Designing a minibinder for the flagellar chaperone FliS

A phenylalanine sits at the very end of the target chain, offering a binder both a greasy ring to lean on and backbone atoms for hydrogen bonding. The target is FliS, a flagellar secretion chaperone from Colwelliaceae, and most of the remaining site lies along its helices. We start with an 87-residue minibinder and follow mutations chosen by a script. None of these binders has been made or tested, so every structure and every effect on binding is a prediction.

The target sequence: MTHASLKKYQQVNKSAAQEASPYQLVAMLFQKLLDNIATAKGAITQKNYAKKGTELSNAIAIIGVLEASLDFEQGGEISNNLASIYAFCSQELLAASASNDIDKLNEVAQVLIPIKSGWSDIPLESQDKVSF

The starting binder: SSEEEEKKELKERAERMIRMLRRRLRRRRAAIEADDDDDDDDDEDEEENIELMIILLRVLERILERMDDTERFKHVIKILKKIEKMI

Folding the sequences together gives this model.
């Protein structure tokens, strides 16, 4: 990728985030969350604990925002179940960071992947109904 | 009521925190752009982190506009305090 192409790619990403729908914002956060966990596993393997700490702190912050986005008045039991899952994931990421436990990071990713897939599978017609 | 006053205070506190954190992030981004001597991989990682934090604050701001619940305001403030420590 040339310098001009990289700069154009970065500019498009910034514009998309500024105009992103609530559906698109959540989808972006799920992808970044899984990327952060994957990067933290690699950082642990390389003994780069500073990078692991940064990546997992970012992941936990994302989970917090996803939890805050839940609409308990409209979502009922589904929102309560997601809140419990997010709390579990956040606790396990914190523990995994403290102990550099890659297996625990893998377990958290395995919990999050189906949720991301369910979000990504929302039909295009229904995506405009997603709100905060 | 005292519940309504607490709710108003918590919402205003959360809004102030978002404005303060957004200003700090803008200053950090401007400092990176002004430093032509340091355009290596470390700068790209920091820019990505700044952009993530800006996105998180934008989502929280949108959530606050729709909330009318003391417990949710407290939760948002907890998240904002975490973000503040990361910045």
């Amino acid at each position: 990728m040339t310098h001009a192409s990289l700069k154009k790619y970065q500019q498009v990403n910034k514009s998309a985030a500024q105009e992103a729908s609530p559906y698109q914002l959540v989808a972006m956060l799920f992808q970044k969350l899984l990327d952060n966990i994957a990067t933290a596993k690699g950082a642990i393997t390389q003994k780069n604990y500073a990078k692991k700490g940064t990546e997992l702190s970012n992941a936990i912050a994302i989970i917090g925002v996803l939890e805050a986005s839940l609409d308990f008045e409209q979502g009922g039991e589904i929102s309560n179940n997601l809140a419990s899952i997010y709390a579990f994931c956040s606790q396990e990421l914190l523990a995994a960071s403290a102990s550099n436990d890659i297996d625990k990071l893998n377990e958290v990713a395995q919990v999050l992947i189906p949720i991301k897939s369910g979000w990504s599978d929302i039909p295009l017609e229904s995506q405009d109904k997603v709100s905060f | 009521s005292s519940e309504e006053e607490e709710k108003k205070e918590l919402k205003e506190r959360a809004e102030r925190m978002i404005r303060m954190l957004r200003r700090r992030l803008r200053r950090r981004r401007a400092a990176i752009e002004a430093d032509d001597d340091d355009d290596d991989d470390d700068d790209e990682d920091e820019e990505e982190n700044i952009e993530l934090m800006i996105i998180l604050l934008r989502v929280l701001e949108r959530i606050l506009e729709r909330m009318d619940d003391t417990e949710r305001f407290k939760h948002v403030i907890k998240i904002l305090k975490k973000i503040e420590k990361m910045i």

The binder's second helix lays L52, I55, L56, V59, L60 and I63 across a largely hydrophobic surface that includes FliS L25, L29, I62, V65 and that terminal phenylalanine, F132. Its third helix runs alongside, facing FliS from S57 to L70. Each round mutates the template, meaning the best design so far. Target residues are labelled FliS, and all others belong to the binder.

Round 1 tries R62L in helix 2, where the arginine hydrogen-bonds to the backbone of FliS A20 and rests against FliS L25 and F132. In silico, the mutant outperforms the starting design by a wide margin and becomes the template. Leucine keeps only the contact with FliS F132, while R58 settles against FliS L25, I55 reaches FliS K32, and contacts with FliS I60, A61 and G64 drop away elsewhere. A compact hydrophobic side chain probably suits the ring better than a long, charged one, even at the cost of a hydrogen bond.

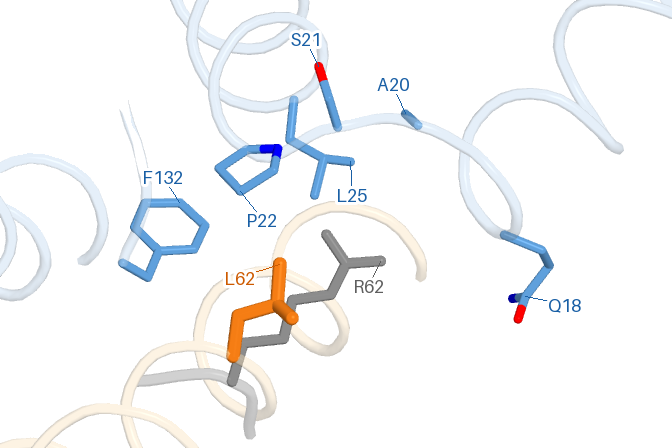
R62L near FliS A20, L25 and F132, with the old side chain in gray, the new one in orange and target residues in blue. The close-ups each come from a single predicted structure, whose polar contacts are dashed; the text counts only contacts that most of the models share.

Round 2 makes M86L in helix 3, replacing a methionine that touches FliS S57, N58 and A61. The predicted performance is about the same, and the template stays. Leucine reaches only FliS S57, which suggests that methionine's extra reach adds little.

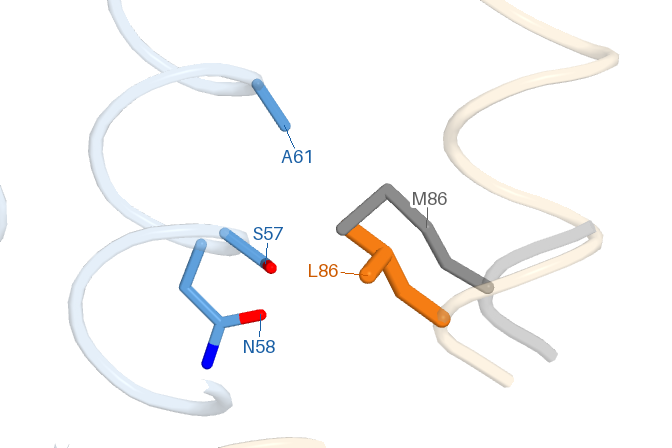
M86L beside FliS S57, N58 and A61.

Round 3 combines E44M+L56P+R58K+L62A, all in helix 2. E44 has no stable partner on the target, L56 sits against FliS L29, I62 and V65, R58 meets FliS L25, and L62 meets FliS F132. This design severely underperforms in silico and is dropped. It cannot be placed reliably on the target, so there are no new contacts to read. Proline in the middle of the main binding helix is a natural suspect, since it interrupts backbone hydrogen bonding, but its effect is not isolated.

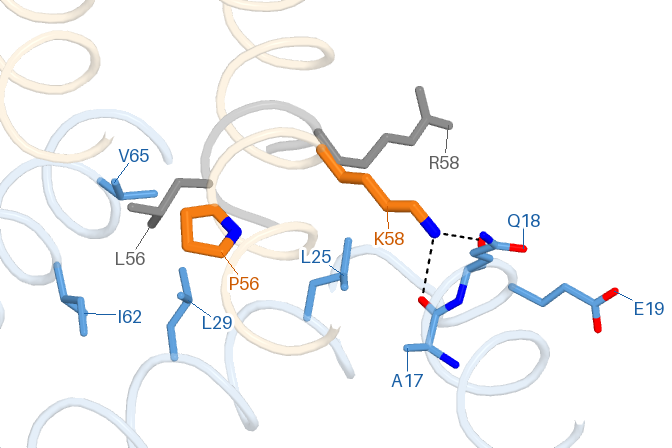
L56P and R58K, with FliS Q18, L25, L29, I62 and V65.

Round 4 brings L62M+D69Y+H75N+I79R. L62 touches FliS F132, the loop residue D69 has no lasting target contact, and in helix 3, H75 and I79 touch FliS A68 and V65 respectively. The computed result falls far below the template, which is kept. Again, no dependable binding arrangement emerges. Putting arginine's charge against hydrophobic FliS V65 could be costly, though any of the mutations may contribute.

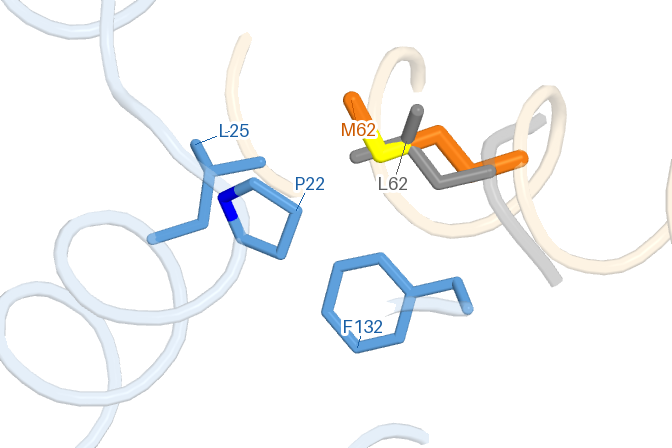
L62M near FliS P22, L25 and F132.

Round 5 tests E65P+I79L+K82F+M86L. Neither E65 in helix 2 nor K82 in helix 3 holds a steady target contact in the template, while I79 touches FliS V65 and M86 spans FliS S57, N58 and A61. The combination outperforms in silico and is carried forward as the new template. F82 lies across FliS S57, I60 and A61, and L79 covers FliS G64 and V65. L86 touches FliS S57, and P65 stays out of the interface. Elsewhere, L56 regains FliS A61 and H75 loses FliS A68. Small target residues such as glycine and alanine leave room for hydrophobic side chains, so fuller coverage by helix 3 is a plausible explanation, although no single mutation can take the credit.

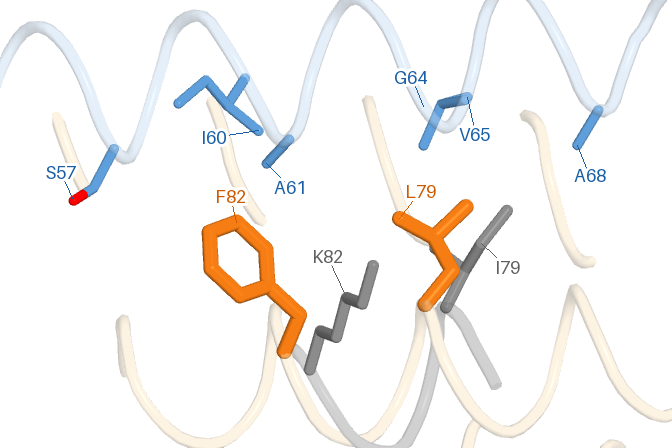
I79L and K82F along FliS S57, I60, A61, G64 and V65.

Round 6 introduces D45L+R58L+L62F+F82L. In the template, D45 of helix 2 forms a salt bridge with FliS K51, R58 touches FliS L25, L62 touches FliS F132, and F82 covers FliS S57, I60 and A61. The variant underperforms in silico and is set aside. L58 adds FliS A17 and F62 adds FliS P22, but L45 loses the salt bridge and L82 reaches only FliS A61. R72 also gives up its hydrogen bond to the backbone of FliS A68. The added hydrophobic contacts apparently fail to repay these losses.

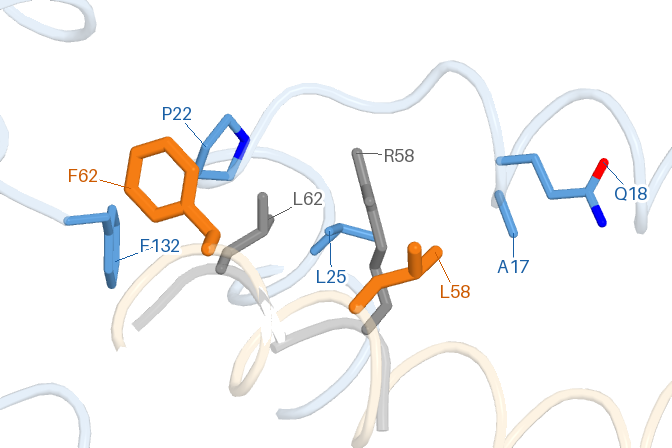
R58L and L62F, with FliS A17, P22, L25 and F132.

Round 7 turns to R66N in helix 2, where arginine lies against FliS F132 and hydrogen-bonds to its backbone. The prediction is essentially level, so R66 stays. Asparagine preserves the hydrogen bond without the packing, hinting that a short polar side chain is enough here.

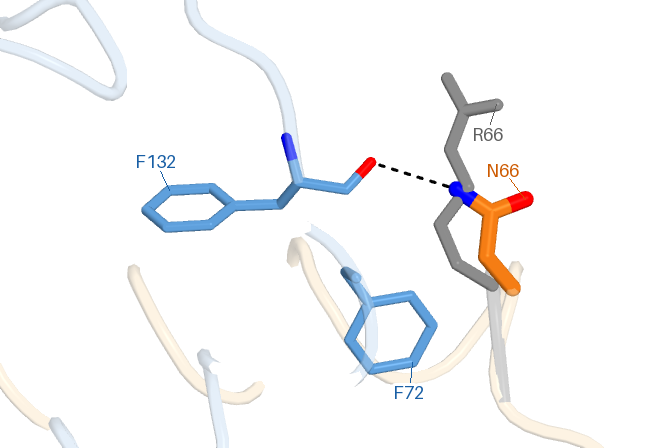
R66N beside FliS F72 and F132.

Round 8 applies R29Q+E33I+D45A+L52Y. In helix 1, R29 sits against the similarly charged FliS K14, with which E33 forms a salt bridge. D45 pairs with FliS K51, and L52 nestles among FliS K32, N58 and I62. In silico the design underperforms badly, leaving the template in place. Q29, I33 and A45 all lose steady contact, Y52 shifts to FliS M28 and K32, and N49 loses its hydrogen bond to FliS N58. Tyrosine may be too large for leucine's niche, and the missing salt bridges may matter too, despite a new one between E48 and FliS K32.

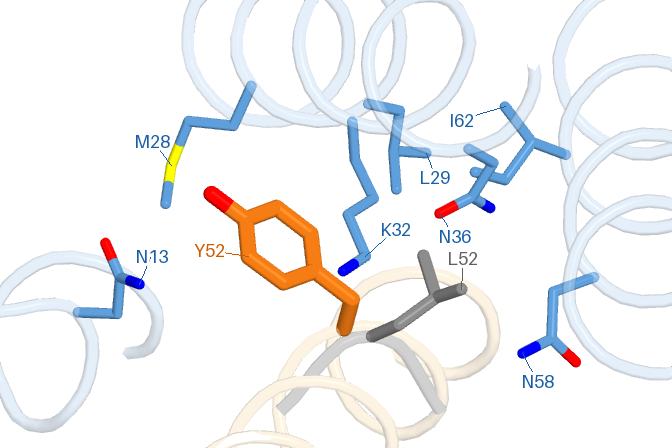
L52Y among FliS M28, K32, N58 and I62.

Round 9 makes R29Y+E51G+L56F+L62M. R29 adjoins FliS K14, E51 in helix 2 forms a salt bridge with FliS K32, L56 contacts FliS L29, A61, I62 and V65, and L62 meets FliS F132. The template far outperforms this variant in silico and is retained. Y29 only grazes FliS L6, G51 loses the salt bridge, and M62 trades FliS F132 for FliS P22 and L25. F56 keeps leucine's partners, but its neighbor L60 loses FliS V65. Crowding by the ring and loosening of the helix by glycine are both possible causes.

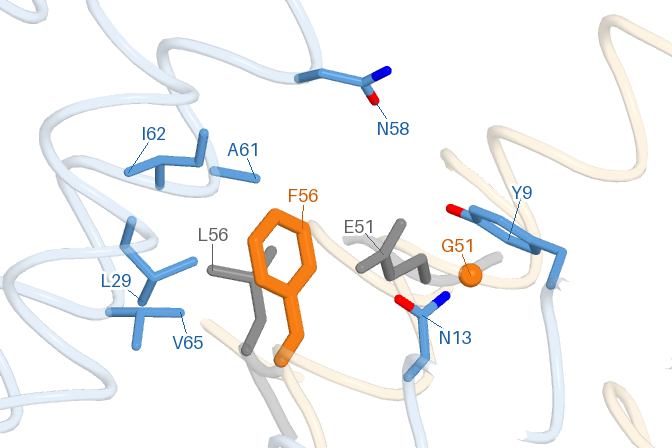
L56F and E51G, with FliS L29, A61, I62 and V65.

Round 10 tries I54L, at a helix 2 position with no consistent target contact. The computed outcome hardly moves, and the mutation is not kept. Leucine just brushes FliS A17, probably too lightly to matter.

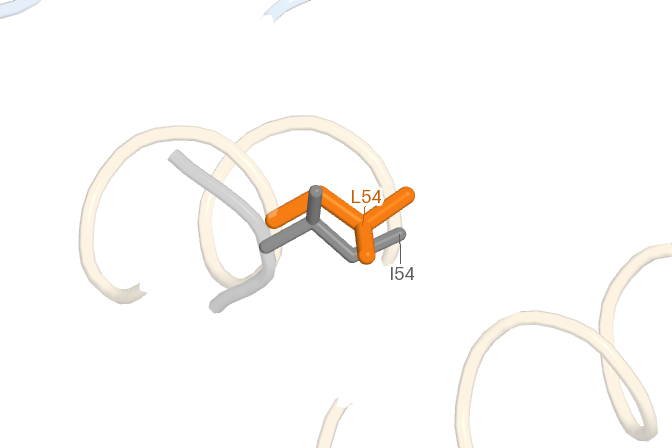
I54L, with no target residue close enough to draw.

Round 11 places D41P earlier in helix 2, where the aspartate also lacks a steady target partner. The two designs are about even in silico, so the template stands. Proline makes no stable contact either, and may be tolerated because it lies outside the helix's binding stretch.

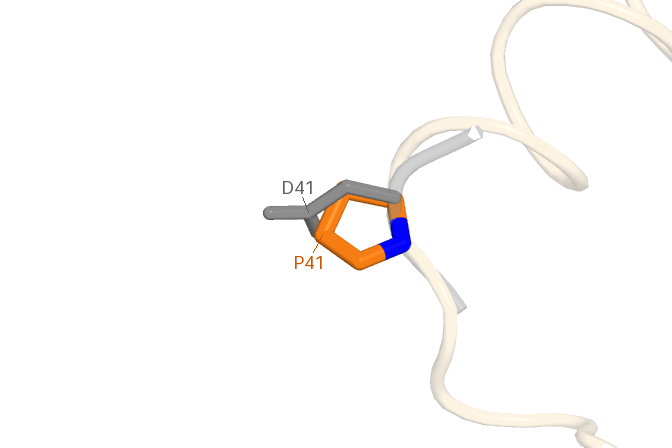
D41P, with no target residue within drawing distance.

Round 12 combines E33D+N49F+R72N+I83V. E33 pairs with FliS K14, and N49 in helix 2 hydrogen-bonds to FliS N58. In helix 3, R72 hydrogen-bonds to the backbone of FliS A68 and L70, while I83 skims FliS A61 and V65. This set underperforms in silico and is discarded. D33 loses the salt bridge, F49 touches FliS N58 without a hydrogen bond, and N72 and V83 merely graze FliS D71 and A61 respectively. Lost polar contacts are a likely cost, since aspartate and asparagine lack the reach of the residues they replace.

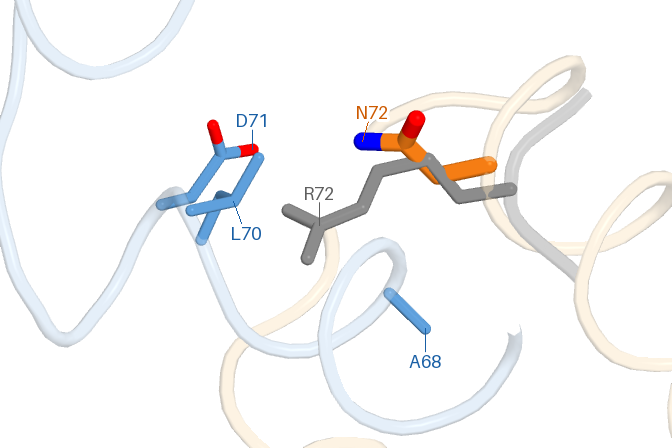
R72N near FliS A68, L70 and D71.

Round 13 tests D68N, at a loop position with no regular target contact. Predicted performance is little changed, and D68 remains. Asparagine stays out of the interface as well, so the charge here seems unimportant.

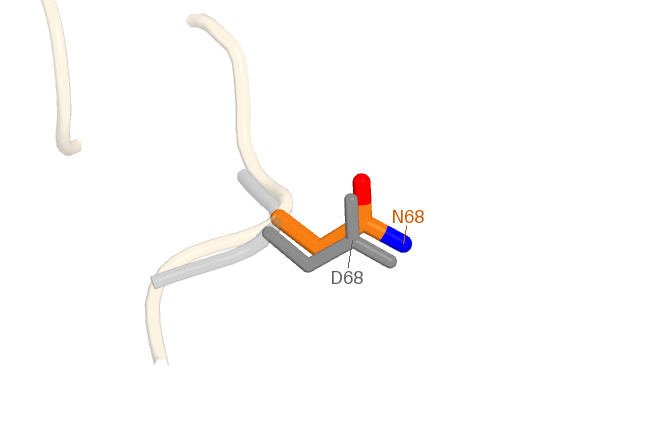
D68N, with no target residue near enough to show.

Round 14 introduces E51A+I55V+L62S+L86H. E51 pairs with FliS K32, I55 lies against FliS M28, L29 and K32, L62 touches FliS F132, and L86 touches FliS S57. The mutant underperforms by a large margin in silico and goes no further. A51 and S62 lose their contacts, V55 only brushes FliS L29, and H86 keeps FliS S57. Shrinking several side chains probably leaves helix 2 with too little grip, which new contacts from M67 and H75 do not offset.

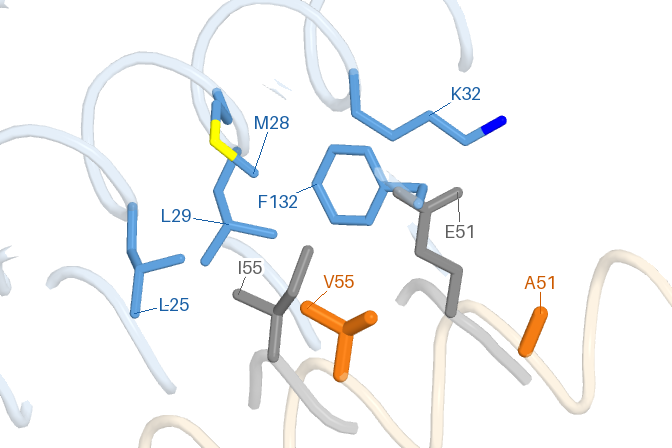
I55V and E51A, with FliS M28, L29 and K32.

Round 15 makes N49H, replacing the asparagine that hydrogen-bonds to FliS N58. It roughly ties in silico, and the template is unchanged. Histidine bonds to the same partner, which may explain why the swap is tolerated.

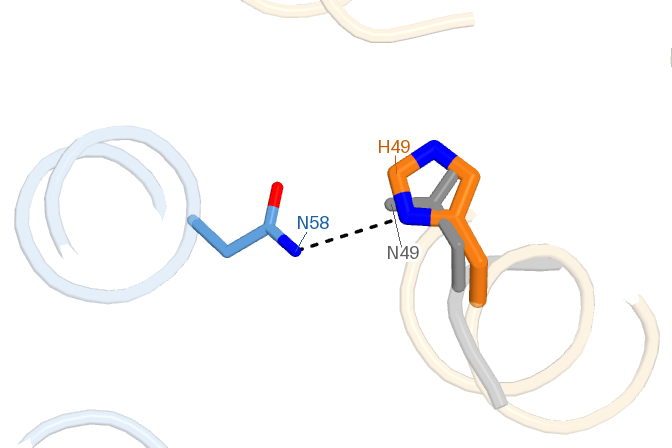
N49H beside FliS N58.

Round 16 tries N49Y+L56M+L62F+L79M. N49 bonds to FliS N58, L56 contacts FliS L29, A61, I62 and V65, L62 meets FliS F132, and L79 covers FliS G64 and V65. In silico, the variant heavily underperforms and is not adopted. Y49 touches FliS N58 without the hydrogen bond, M56 keeps leucine's partners, F62 adds FliS P22, and M79 loses FliS V65. The salt bridge from D45 to FliS K51 disappears, as do V59's contact and R66's hydrogen bond with FliS F132. Losses at both ends of the site suggest that the larger side chains shift how helix 2 sits.

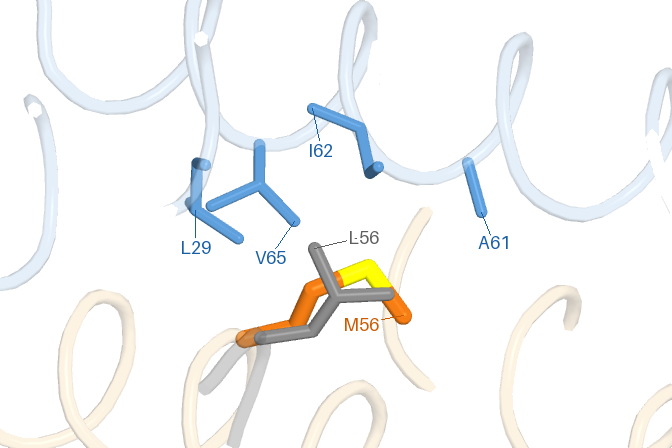
L56M among FliS L29, A61, I62 and V65.

The best design overall is the template from round 5. It carries R62L+E65P+I79L+K82F+M86L, has a confidently predicted interface and far outperforms the starting binder in silico.

Its sequence: SSEEEEKKELKERAERMIRMLRRRLRRRRAAIEADDDDDDDDDEDEEENIELMIILLRVLELILPRMDDTERFKHVIKLLKFIEKLI

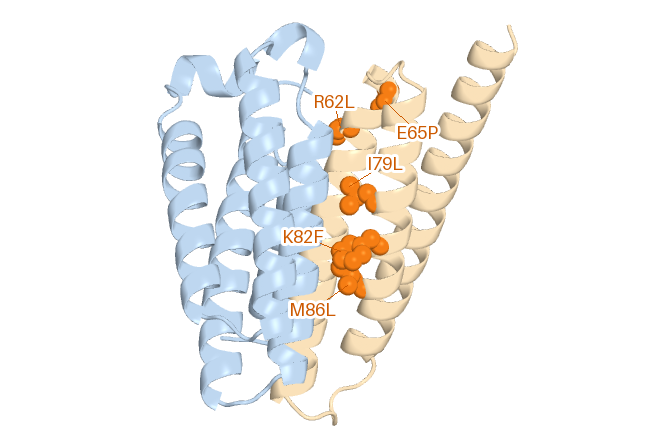
The whole final complex, with FliS in pale blue, the binder in pale orange and side chains that differ from the start as orange spheres.

For this target, the predictions favor a stripe of medium-sized aliphatic side chains at binder positions 52, 55, 56, 59, 60 and 63, covering the surface around FliS L25, L29, I62 and V65. The clearest single preference is leucine over arginine at position 62, beside FliS F132. On helix 3, they favor a combination that includes leucine at 79 over FliS G64 and V65 and phenylalanine at 82 over FliS S57, I60 and A61.

Around that core, the favored design sets acidic residues at 33, 45 and 51 opposite FliS K14, K51 and K32 respectively, and uses a long arginine at 72 to reach the target's backbone. Hydrogen bonding can come from asparagine or histidine at 49, and from arginine or asparagine at 66. What to avoid is less certain, because those mutations came in groups. The predictions disfavor designs that put proline or glycine in the middle of the binding helix, aromatic rings at 52, 56 or 62, small side chains at 55 or 62, or a charge at 79, as well as those that strip away the surrounding salt bridges and hydrogen bonds.